# Shaping a nanobody against Rap guanine nucleotide exchange factor 6

The target was Rap guanine nucleotide exchange factor 6 from Protostomia, possibly a single domain of it: MARASERHFLHCLKKHIPQRTADDLDIIYAYLRGLEALSSLREPALRAICKNVRYEFHDANDILYCRGEISSCWYILLTGSVFIDGSMFLPRSSFGKRTAGCARRPNECLILEPSEMIVVSL

The starting nanobody had 120 residues: QVQLVESGGGLVQAGGSLRLSCAASGFVSKYLLMGWYRQAPGKQRELVAAIDSDGKTNYADFVEGRFTISRGNAKNTVYLQMNSLSVEDTAVYYCATVARDFGGRLGMYWGQGTQVTVSS

The predicted pose of the binder on its target:
């Protein structure tokens, strides 16, 4: 069942990163490989992401990041919604990637509803 | 401070239509996002539809093409045309906006809600 597979993925993702086993990494990889936001990555690059990818939850009205903060990660939204630079982002969207030549967030990100996300380190 | 006033709710037969309206007022530089959320008894509030200042729309999956969000000529007004209503659409419908004050800060604001009841 797809819901049970997602629960297993989230369990593995929420583990303390140094405690992820080879089996945990395989489960994370299998899920991430199915995401459009990551579909252009070759297997070695995606497996490297699996080693440090993490889960975050944020409540409504949180500011996920402010304009001018150093951009150290980007996001894939699992549930909820966020608002950035006039645009609303819904589940399965990605956001927060660096633009060329800009190491800092160009806009703040407002959490519109309680939101879960995958966090990809740069 | 922003105030949102909803209207157009009421009782309607299944298969029928309603048009919700919302007008925003307050001391803000502009309204960046306007939308509709709903909350049925015992359930969490959920997005129905949103429209940004460029006119781009987003709809929840359960809408399935039955509802249309639009902005009025005045940029502080939003409408929700709801067609092919079913009992599962029964809820309080809330207007919401994301607006920026003159100090540059974002805020999300809510109306008091309007009841929509769909009878079989």
């Amino acid at each position: 069942m797809a819901r049970a597979s997602e629960r297993h993925f989230l369990h593995c993702l929420k583990k303390h990163i140094p405690q992820r086993t080879a089996d945990d990494l395989d489960i994370i990889y299998a899920y991430l490989r199915g995401l459009e936001a990551l579909s252009s990555l070759r297997e070695p690059a995606l497996r490297a992401i699996c080693k440090n990818v993490r889960y975050e939850f944020h409540d409504a009205n949180d500011i996920l990041y402010c304009r001018g903060e150093i951009s150290s990660c980007w996001y894939i939204l699992l549930t909820g919604s966020v608002f950035i630079d006039g645009s609303m982002f819904l589940p399965r969207s990605s956001f927060g990637k660096r633009t060329a030549g800009c190491a800092r967030r160009p806009n703040e990100c407002l959490i519109l509803e309680p939101s879960e996300m995958i966090v990809v380190s740069l | 401070q922003v105030q949102l006033v909803e209207s157009g709710g009421g009782l309607v037969q299944a298969g029928g239509s309603l048009r919700l309206s919302c007008a925003a007022s307050g001391f803000v530089s502009k309204y960046l996002l306007m939308g509709w959320y709903r909350q049925a008894p015992g359930k969490q509030r959920e997005l129905v539809a949103a429209i940004d200042s460029d006119g781009k729309t987003n709809y929840a999956d359960f809408v399935e093409g039955r509802f249309t969000i639009s902005r009025g000529n005045a940029k502080n007004t939003v409408y929700l045309q709801m067609n092919s209503l079913s009992v599962e659409d029964t809820a309080v419908y809330y207007c919401a906006t994301v607006a920026r004050d003159f100090g540059g800060r974002l805020g999300m604001y809510w109306g008091q809600g309007t009841q929509v009841t769909v009878s079989s």

The site centered on the target's hydrophobic Phe83 and Met88, both in strands, along with Leu90, Leu110, Leu112 and acidic Glu108 in loops. All three of the nanobody's binding loops, or CDRs, reached it, as did the framework. Numbering here is sequential along each chain and follows no antibody scheme.

Every structure and binding effect we will discuss was predicted by computation, and none was measured. Each candidate carried two swaps and was compared with the parent, the best design up to that point.

## The strands at Phe83 and Met88

We begin in CDR2, with D52L and N58V. Asp52 had only grazed the target's Gly86, while Asn58 had rested on its Leu90. The pair was predicted to be harmless but no help, so the parent stayed. Val58 added packing on the target's Met88, and Leu52 brushed its Phe83, Gly86, Ser87 and Met88. Extra hydrophobic surface here was apparently not enough.

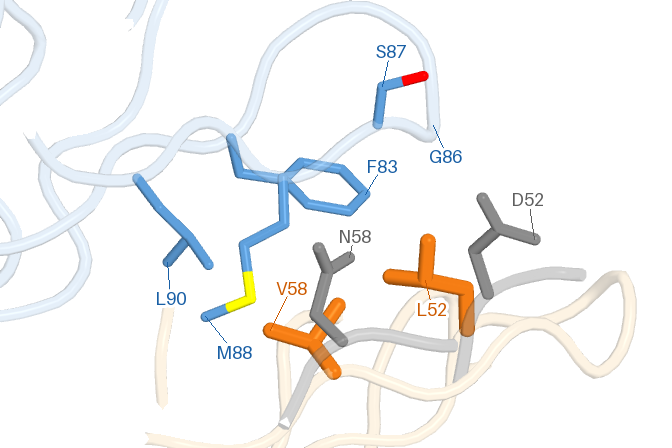
D52L and N58V near the target's Phe83, Gly86, Ser87, Met88 and Leu90, with old side chains gray, new ones orange and target residues blue. In every panel, a dashed line is a polar contact in that particular model; the text follows the consensus of the predictions, so the two can differ.

Next came D52Y, at that same lightly engaged position, with R100H in CDR3, where Arg100 had formed a salt bridge to the target's Glu108. The calculation strongly disfavored this candidate. It could not be placed reliably on the target, leaving no contacts to inspect. A shorter, mostly neutral histidine would probably lose the bridge, though the bulky tyrosine may also have interfered.

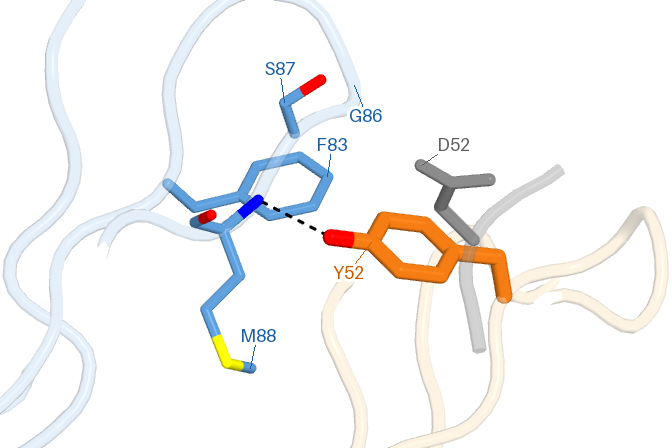
D52Y beside the target's Phe83, Gly86, Ser87 and Met88.

L33K and L106N replaced two leucines. Leu33 in CDR1 had lain against the target's Phe83 and Met88, and Leu106 in CDR3 against its Glu108 and Leu110. These swaps were predicted to be very harmful. Again no dependable arrangement emerged. Charged and polar groups are costly to take out of water, which may have made both poor substitutes.

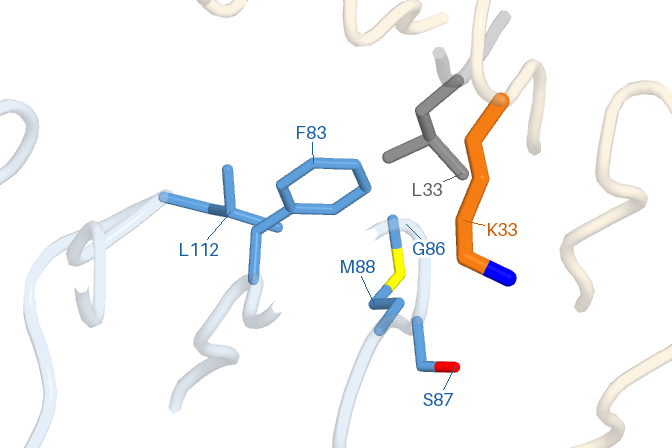
L33K with the target's Phe83, Met88 and Leu112.

## CDR3 and the target's Asn61 and Leu112

Within CDR3, F102L changed a residue with no lasting target contact, and M108I changed one that leaned on the target's Leu112. The calculation favored this candidate, which became the parent. Ile108 kept that packing, and its backbone gained a hydrogen bond to the target's Asn61. The binder's Asn58 also reached the target's Met88, while Leu102 stayed unengaged. Isoleucine, branched close to the backbone, may have steadied the loop, but neither swap was tested alone.

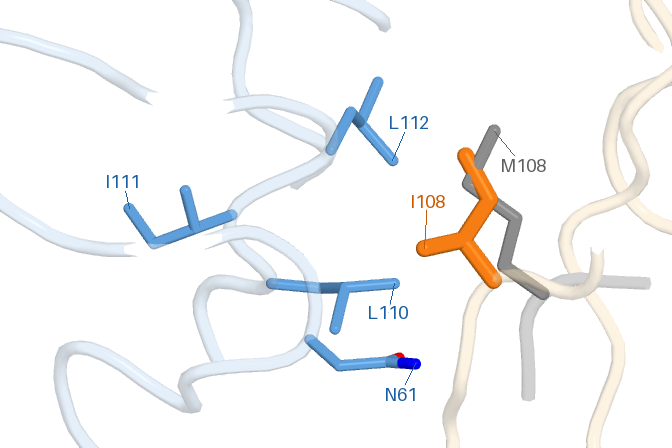
M108I among the target's Asn61, Leu110, Ile111 and Leu112.

I108K then replaced that isoleucine, together with G107Q, at a glycine that had skimmed the target's Asn61 and Leu110. The result was strongly disfavored. Lys108 still met the target's Leu112 and hydrogen-bonded to its backbone, but the Asn61 bond disappeared, and Gln107 found no stable partner. The loop may have needed glycine's flexibility, an uncharged neighbor, or both.

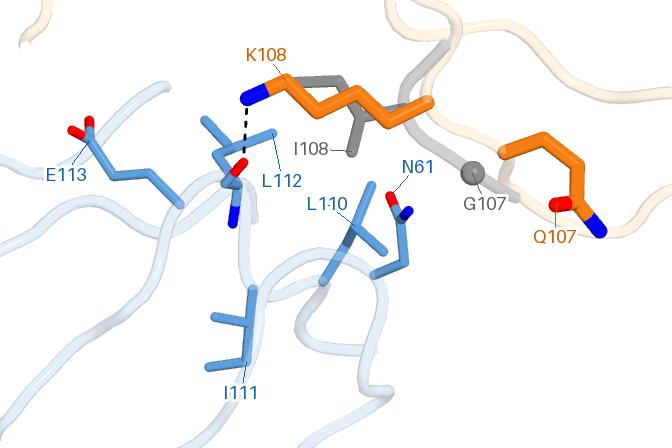
G107Q and I108K near the target's Asn61, Leu110, Leu112 and Glu113.

## CDR2 and the surface around Ser87

Back in CDR2, D52E lengthened the aspartate that grazed the target's Gly86, and T57I replaced a threonine with no regular contact. This was predicted to be helpful, and both swaps were carried forward. Glu52 packed against the target's Ser87 and hydrogen-bonded to its Met88 backbone, plausibly thanks to the extra methylene. Ile57 remained unengaged, though it may have contributed indirectly. Elsewhere, the binder's Gln44 met the target's Pro114, and Leu33 recovered its starting contact with Met88.

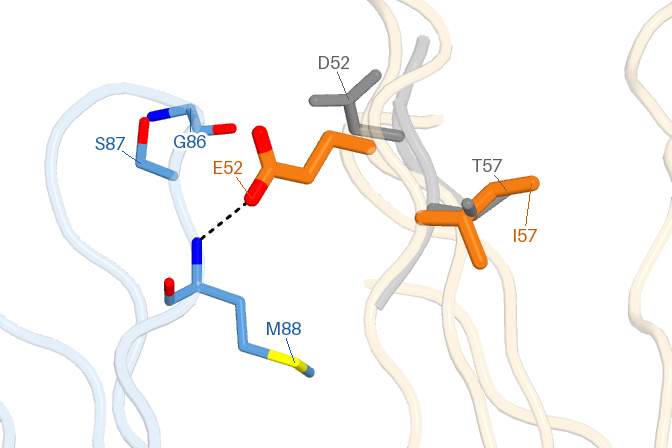
D52E and T57I with the target's Gly86, Ser87 and Met88.

L32V and A50G trimmed two side chains: Leu32 in CDR1 had sat on the target's Phe83, and Ala50 in CDR2 on its Met88. The calculation disfavored the pair. Val32 kept its partner, but Gly50 hardly reached Met88. The binder's Tyr37 lost a hydrogen bond to the target's Ser81, although Leu33 gained packing on the target's Leu112. The smaller residues probably filled the interface less well.

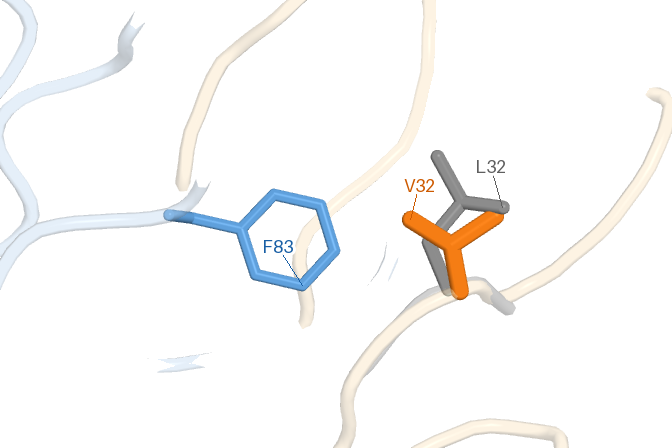
L32V beside the target's Phe83.

E52R reversed the charge of the residue holding the target's Ser87 and Met88 backbone. It came with R105K in CDR3, where arginine had brushed the target's Asn61 and Ile63. Together they were predicted to be harmful. Arg52 packed against Ser87 and hydrogen-bonded to it, but gave up the backbone bond, perhaps because its side chain cannot accept hydrogen bonds as glutamate can. Lys105 made no lasting contact.

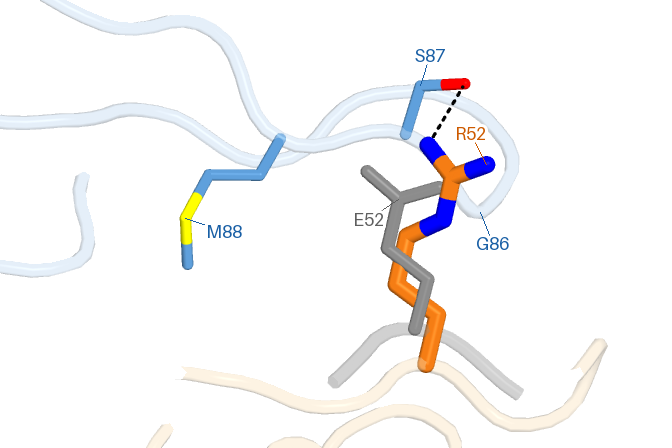
E52R near the target's Gly86, Ser87 and Met88.

## The target loop from Glu108 to Leu112

N58Y enlarged the CDR2 residue lying on the target's Met88 and Leu90, while I108L moved the branch point of the CDR3 residue at its Asn61 and Leu112. This candidate was disfavored. Both positions kept their partners, and Tyr58 even added a hydrogen bond to the Met88 backbone. However, the binder's Leu33 came off Met88 and its Tyr37 lost the bond to the target's Ser81, suggesting that a local gain had disturbed the wider fit.

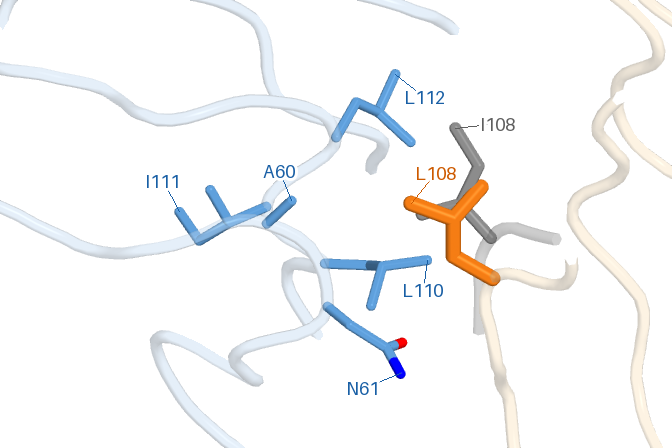
I108L among the target's Ala60, Asn61, Leu110, Ile111 and Leu112.

R100K and I108V shortened both the arginine bridging to the target's Glu108 and the isoleucine on its Leu112. The swaps were predicted to be harmful. Val108 preserved the backbone bond and packing, but Lys100 scarcely reached Glu108, and the binder's Gln44 left the target's Pro114. Positive charge alone seemed insufficient for the bridge, which may have required arginine's reach and broad tip.

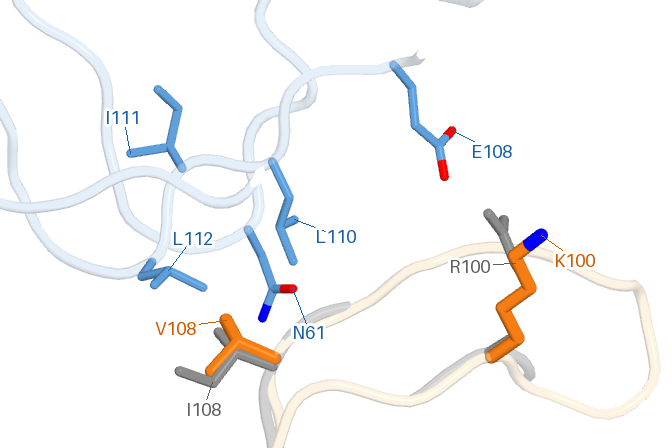
R100K and I108V with the target's Asn61, Glu108, Leu110 and Leu112.

L106V and G107D altered CDR3 neighbors, the leucine resting on the target's Glu108 and Leu110 and the glycine skimming its Asn61 and Leu110. The calculation disfavored them. Both new residues made only glancing contact, and the binder lost its Arg100 salt bridge, its Ile108 backbone bond and its Leu33 packing on the target's Met88. Shorter packing, or a new acid near Glu108, may have displaced the loop.

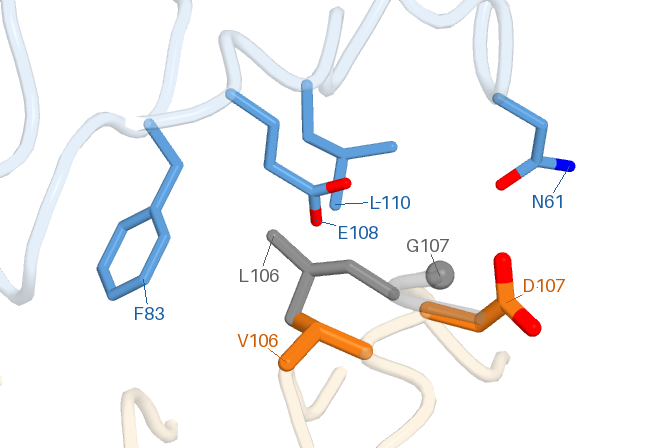
L106V and G107D near the target's Asn61, Phe83, Glu108 and Leu110.

## The hydrophobic center and its rim

L33E replaced the leucine on the target's Phe83 and Met88, and G107H replaced the glycine near its Asn61 and Leu110. This was predicted to be very harmful. Glu33 hydrogen-bonded to the Met88 backbone but lost leucine's packing, His107 had no stable contact, and the binder's Tyr37 and Ile108 lost their hydrogen bonds. With the earlier lysine, this suggested that position 33 suited neither charge, although each had come with another swap.

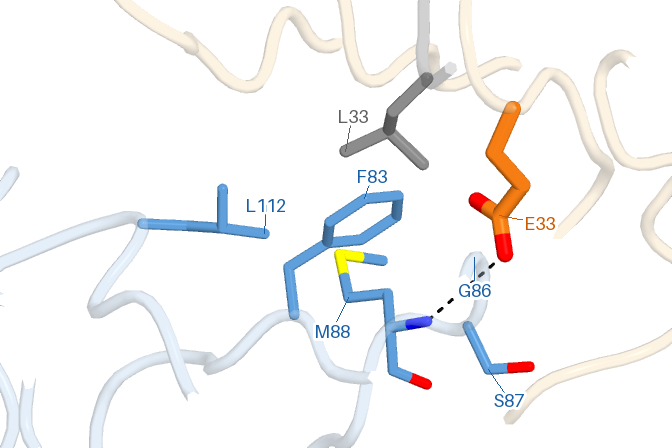
L33E beside the target's Phe83, Met88 and Leu112.

In CDR2, E52Y changed the glutamate at the target's Ser87 and Met88, and N58I the asparagine on its Met88 and Leu90. The calculation strongly disfavored the combination. Tyr52 retained the backbone bond and lay against the target's Gly86 and Ser87, while Ile58 lost Leu90. The binder's Gln44, Leu47 and Ala50 lost contacts with the target's Pro114, Glu113 and Met88, respectively. The ring may have shifted the whole nanobody, a cost that keeping the bond could not offset.

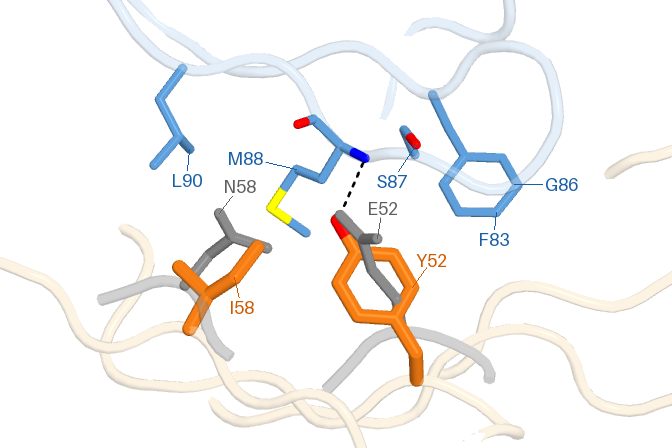
E52Y and N58I with the target's Phe83, Gly86, Ser87, Met88 and Leu90.

E52T shortened the same glutamate, while L106K put a charge where leucine had covered the target's Glu108 and Leu110. These swaps were predicted to be harmful. Lys106 formed a salt bridge with Glu108, but neither it nor the binder's Val98 now packed against Leu110, and Thr52 lacked the bond to the target's Met88. Other contacts came and went. The new bridge apparently did not repay the losses.

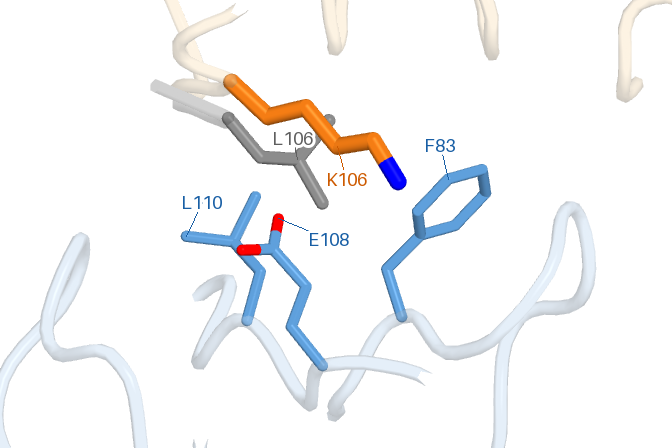
L106K near the target's Phe83, Glu108 and Leu110.

A50S added a hydroxyl to the alanine on the target's Met88, and Y59H replaced a CDR2 tyrosine that grazed its Leu90. The calculation had no real preference, and the parent was kept. Ser50 and His59 made much the same contacts as before, although the binder's Asn58 slipped off Leu90. Serine was presumably small enough to stand in for alanine.

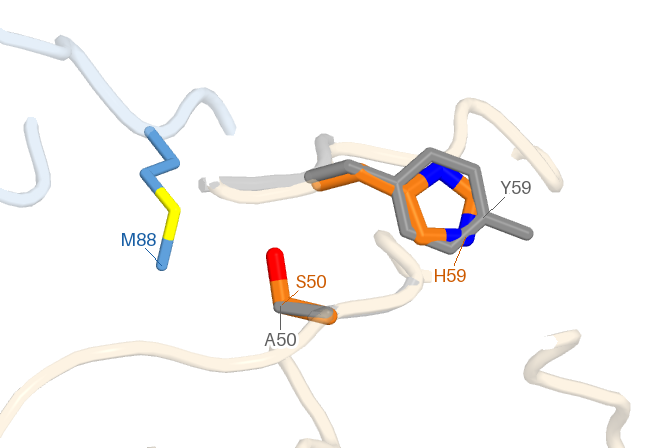
A50S and Y59H with the target's Met88.

E52D returned the glutamate at the target's Ser87 and Met88 to aspartate, and V98I enlarged a CDR3 valine seated on its Phe83 and Leu110. This candidate was strongly disfavored. Asp52 once more only grazed the target's Gly86, while Ile98 kept Phe83 but traded Leu110 for the target's Leu112. That fit the idea that the acid needed glutamate's length, though crowding at position 98 could also have mattered.

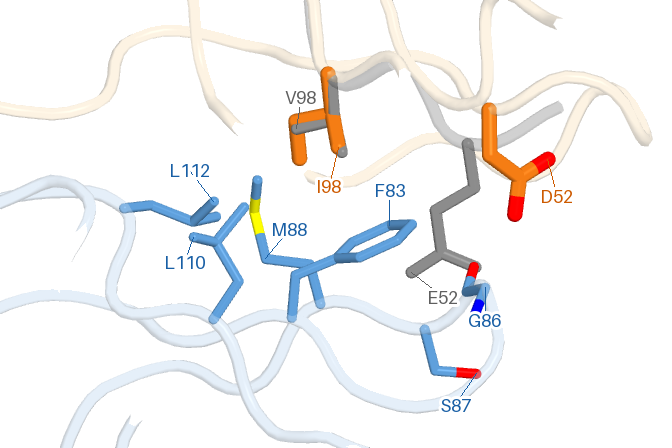
E52D and V98I among the target's Phe83, Gly86, Ser87, Met88, Leu110 and Leu112.

## Loop positions outside the contact surface

S29T in CDR1 and I57K in CDR2 changed residues that had no persistent contact with the target. They were predicted to be harmless, with no clear benefit, and were not kept. Neither new residue engaged the target, which may explain the tolerance, even though the binder's Asn58 lost its packing on the target's Leu90.

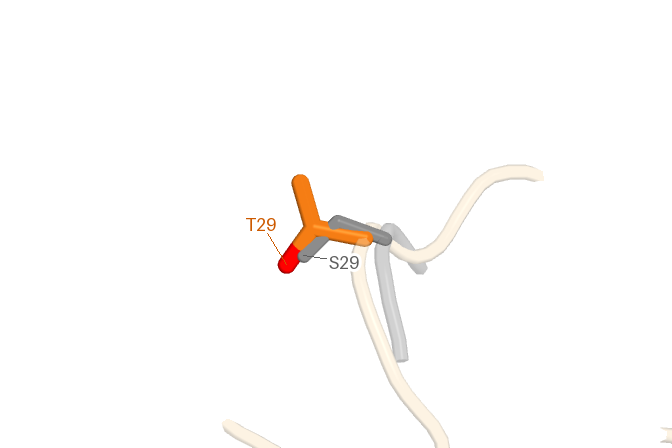
S29T, with no target residue near enough to be drawn.

Y31I in CDR1 and A99L in CDR3 also changed residues without a regular target partner. The calculation favored this candidate, and it became the parent. Neither Ile31 nor Leu99 made a lasting contact, so the contacts did not explain the gain. An effect on loop shape was one possibility.

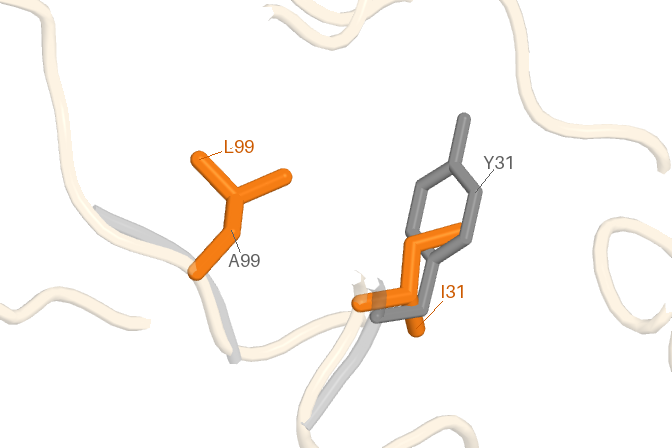
Y31I and A99L, with no target residue near enough to be drawn.

## The whole interface

That candidate was the best overall, carrying Y31I, D52E, T57I, A99L, F102L and M108I. The calculation strongly favored it over the start and modelled its interface with confidence.

Its sequence was: QVQLVESGGGLVQAGGSLRLSCAASGFVSKILLMGWYRQAPGKQRELVAAIESDGKINYADFVEGRFTISRGNAKNTVYLQMNSLSVEDTAVYYCATVLRDLGGRLGIYWGQGTQVTVSS

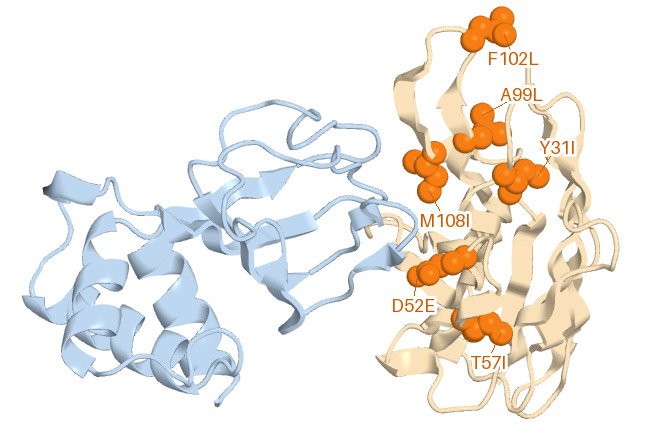
The final complex, with the target pale blue, the binder pale orange and side chains that differ from the start as orange spheres.

So what did this target want? Because swaps came in pairs, lessons about single positions remain inferences. The predictions favored a hydrophobic center, with the binder's Leu32, Leu33 and Val98 on the target's Phe83, and the binder's Leu33, Leu47 and a small alanine or serine at 50 on its Met88. In CDR3, they favored Val98 and Leu106 over the target's Leu110, glycine at 107, and isoleucine at 108 against the target's Leu112.

Around that center, they favored polar groups with enough reach: Glu52 to the target's Met88 backbone and Arg100 to its Glu108. The binder's Arg105 and Ile108 backbone held the target's Asn61, while framework residues Tyr37, Gln44 and Leu47 met its Ser81, Pro114 and Glu113, respectively.

The predictions argued against charge at binder position 33, shorter or polar residues at 106, and replacing Glu52, Arg100 or Gly107. They also disfavored candidates that gained a hydrogen bond or salt bridge while giving up established packing.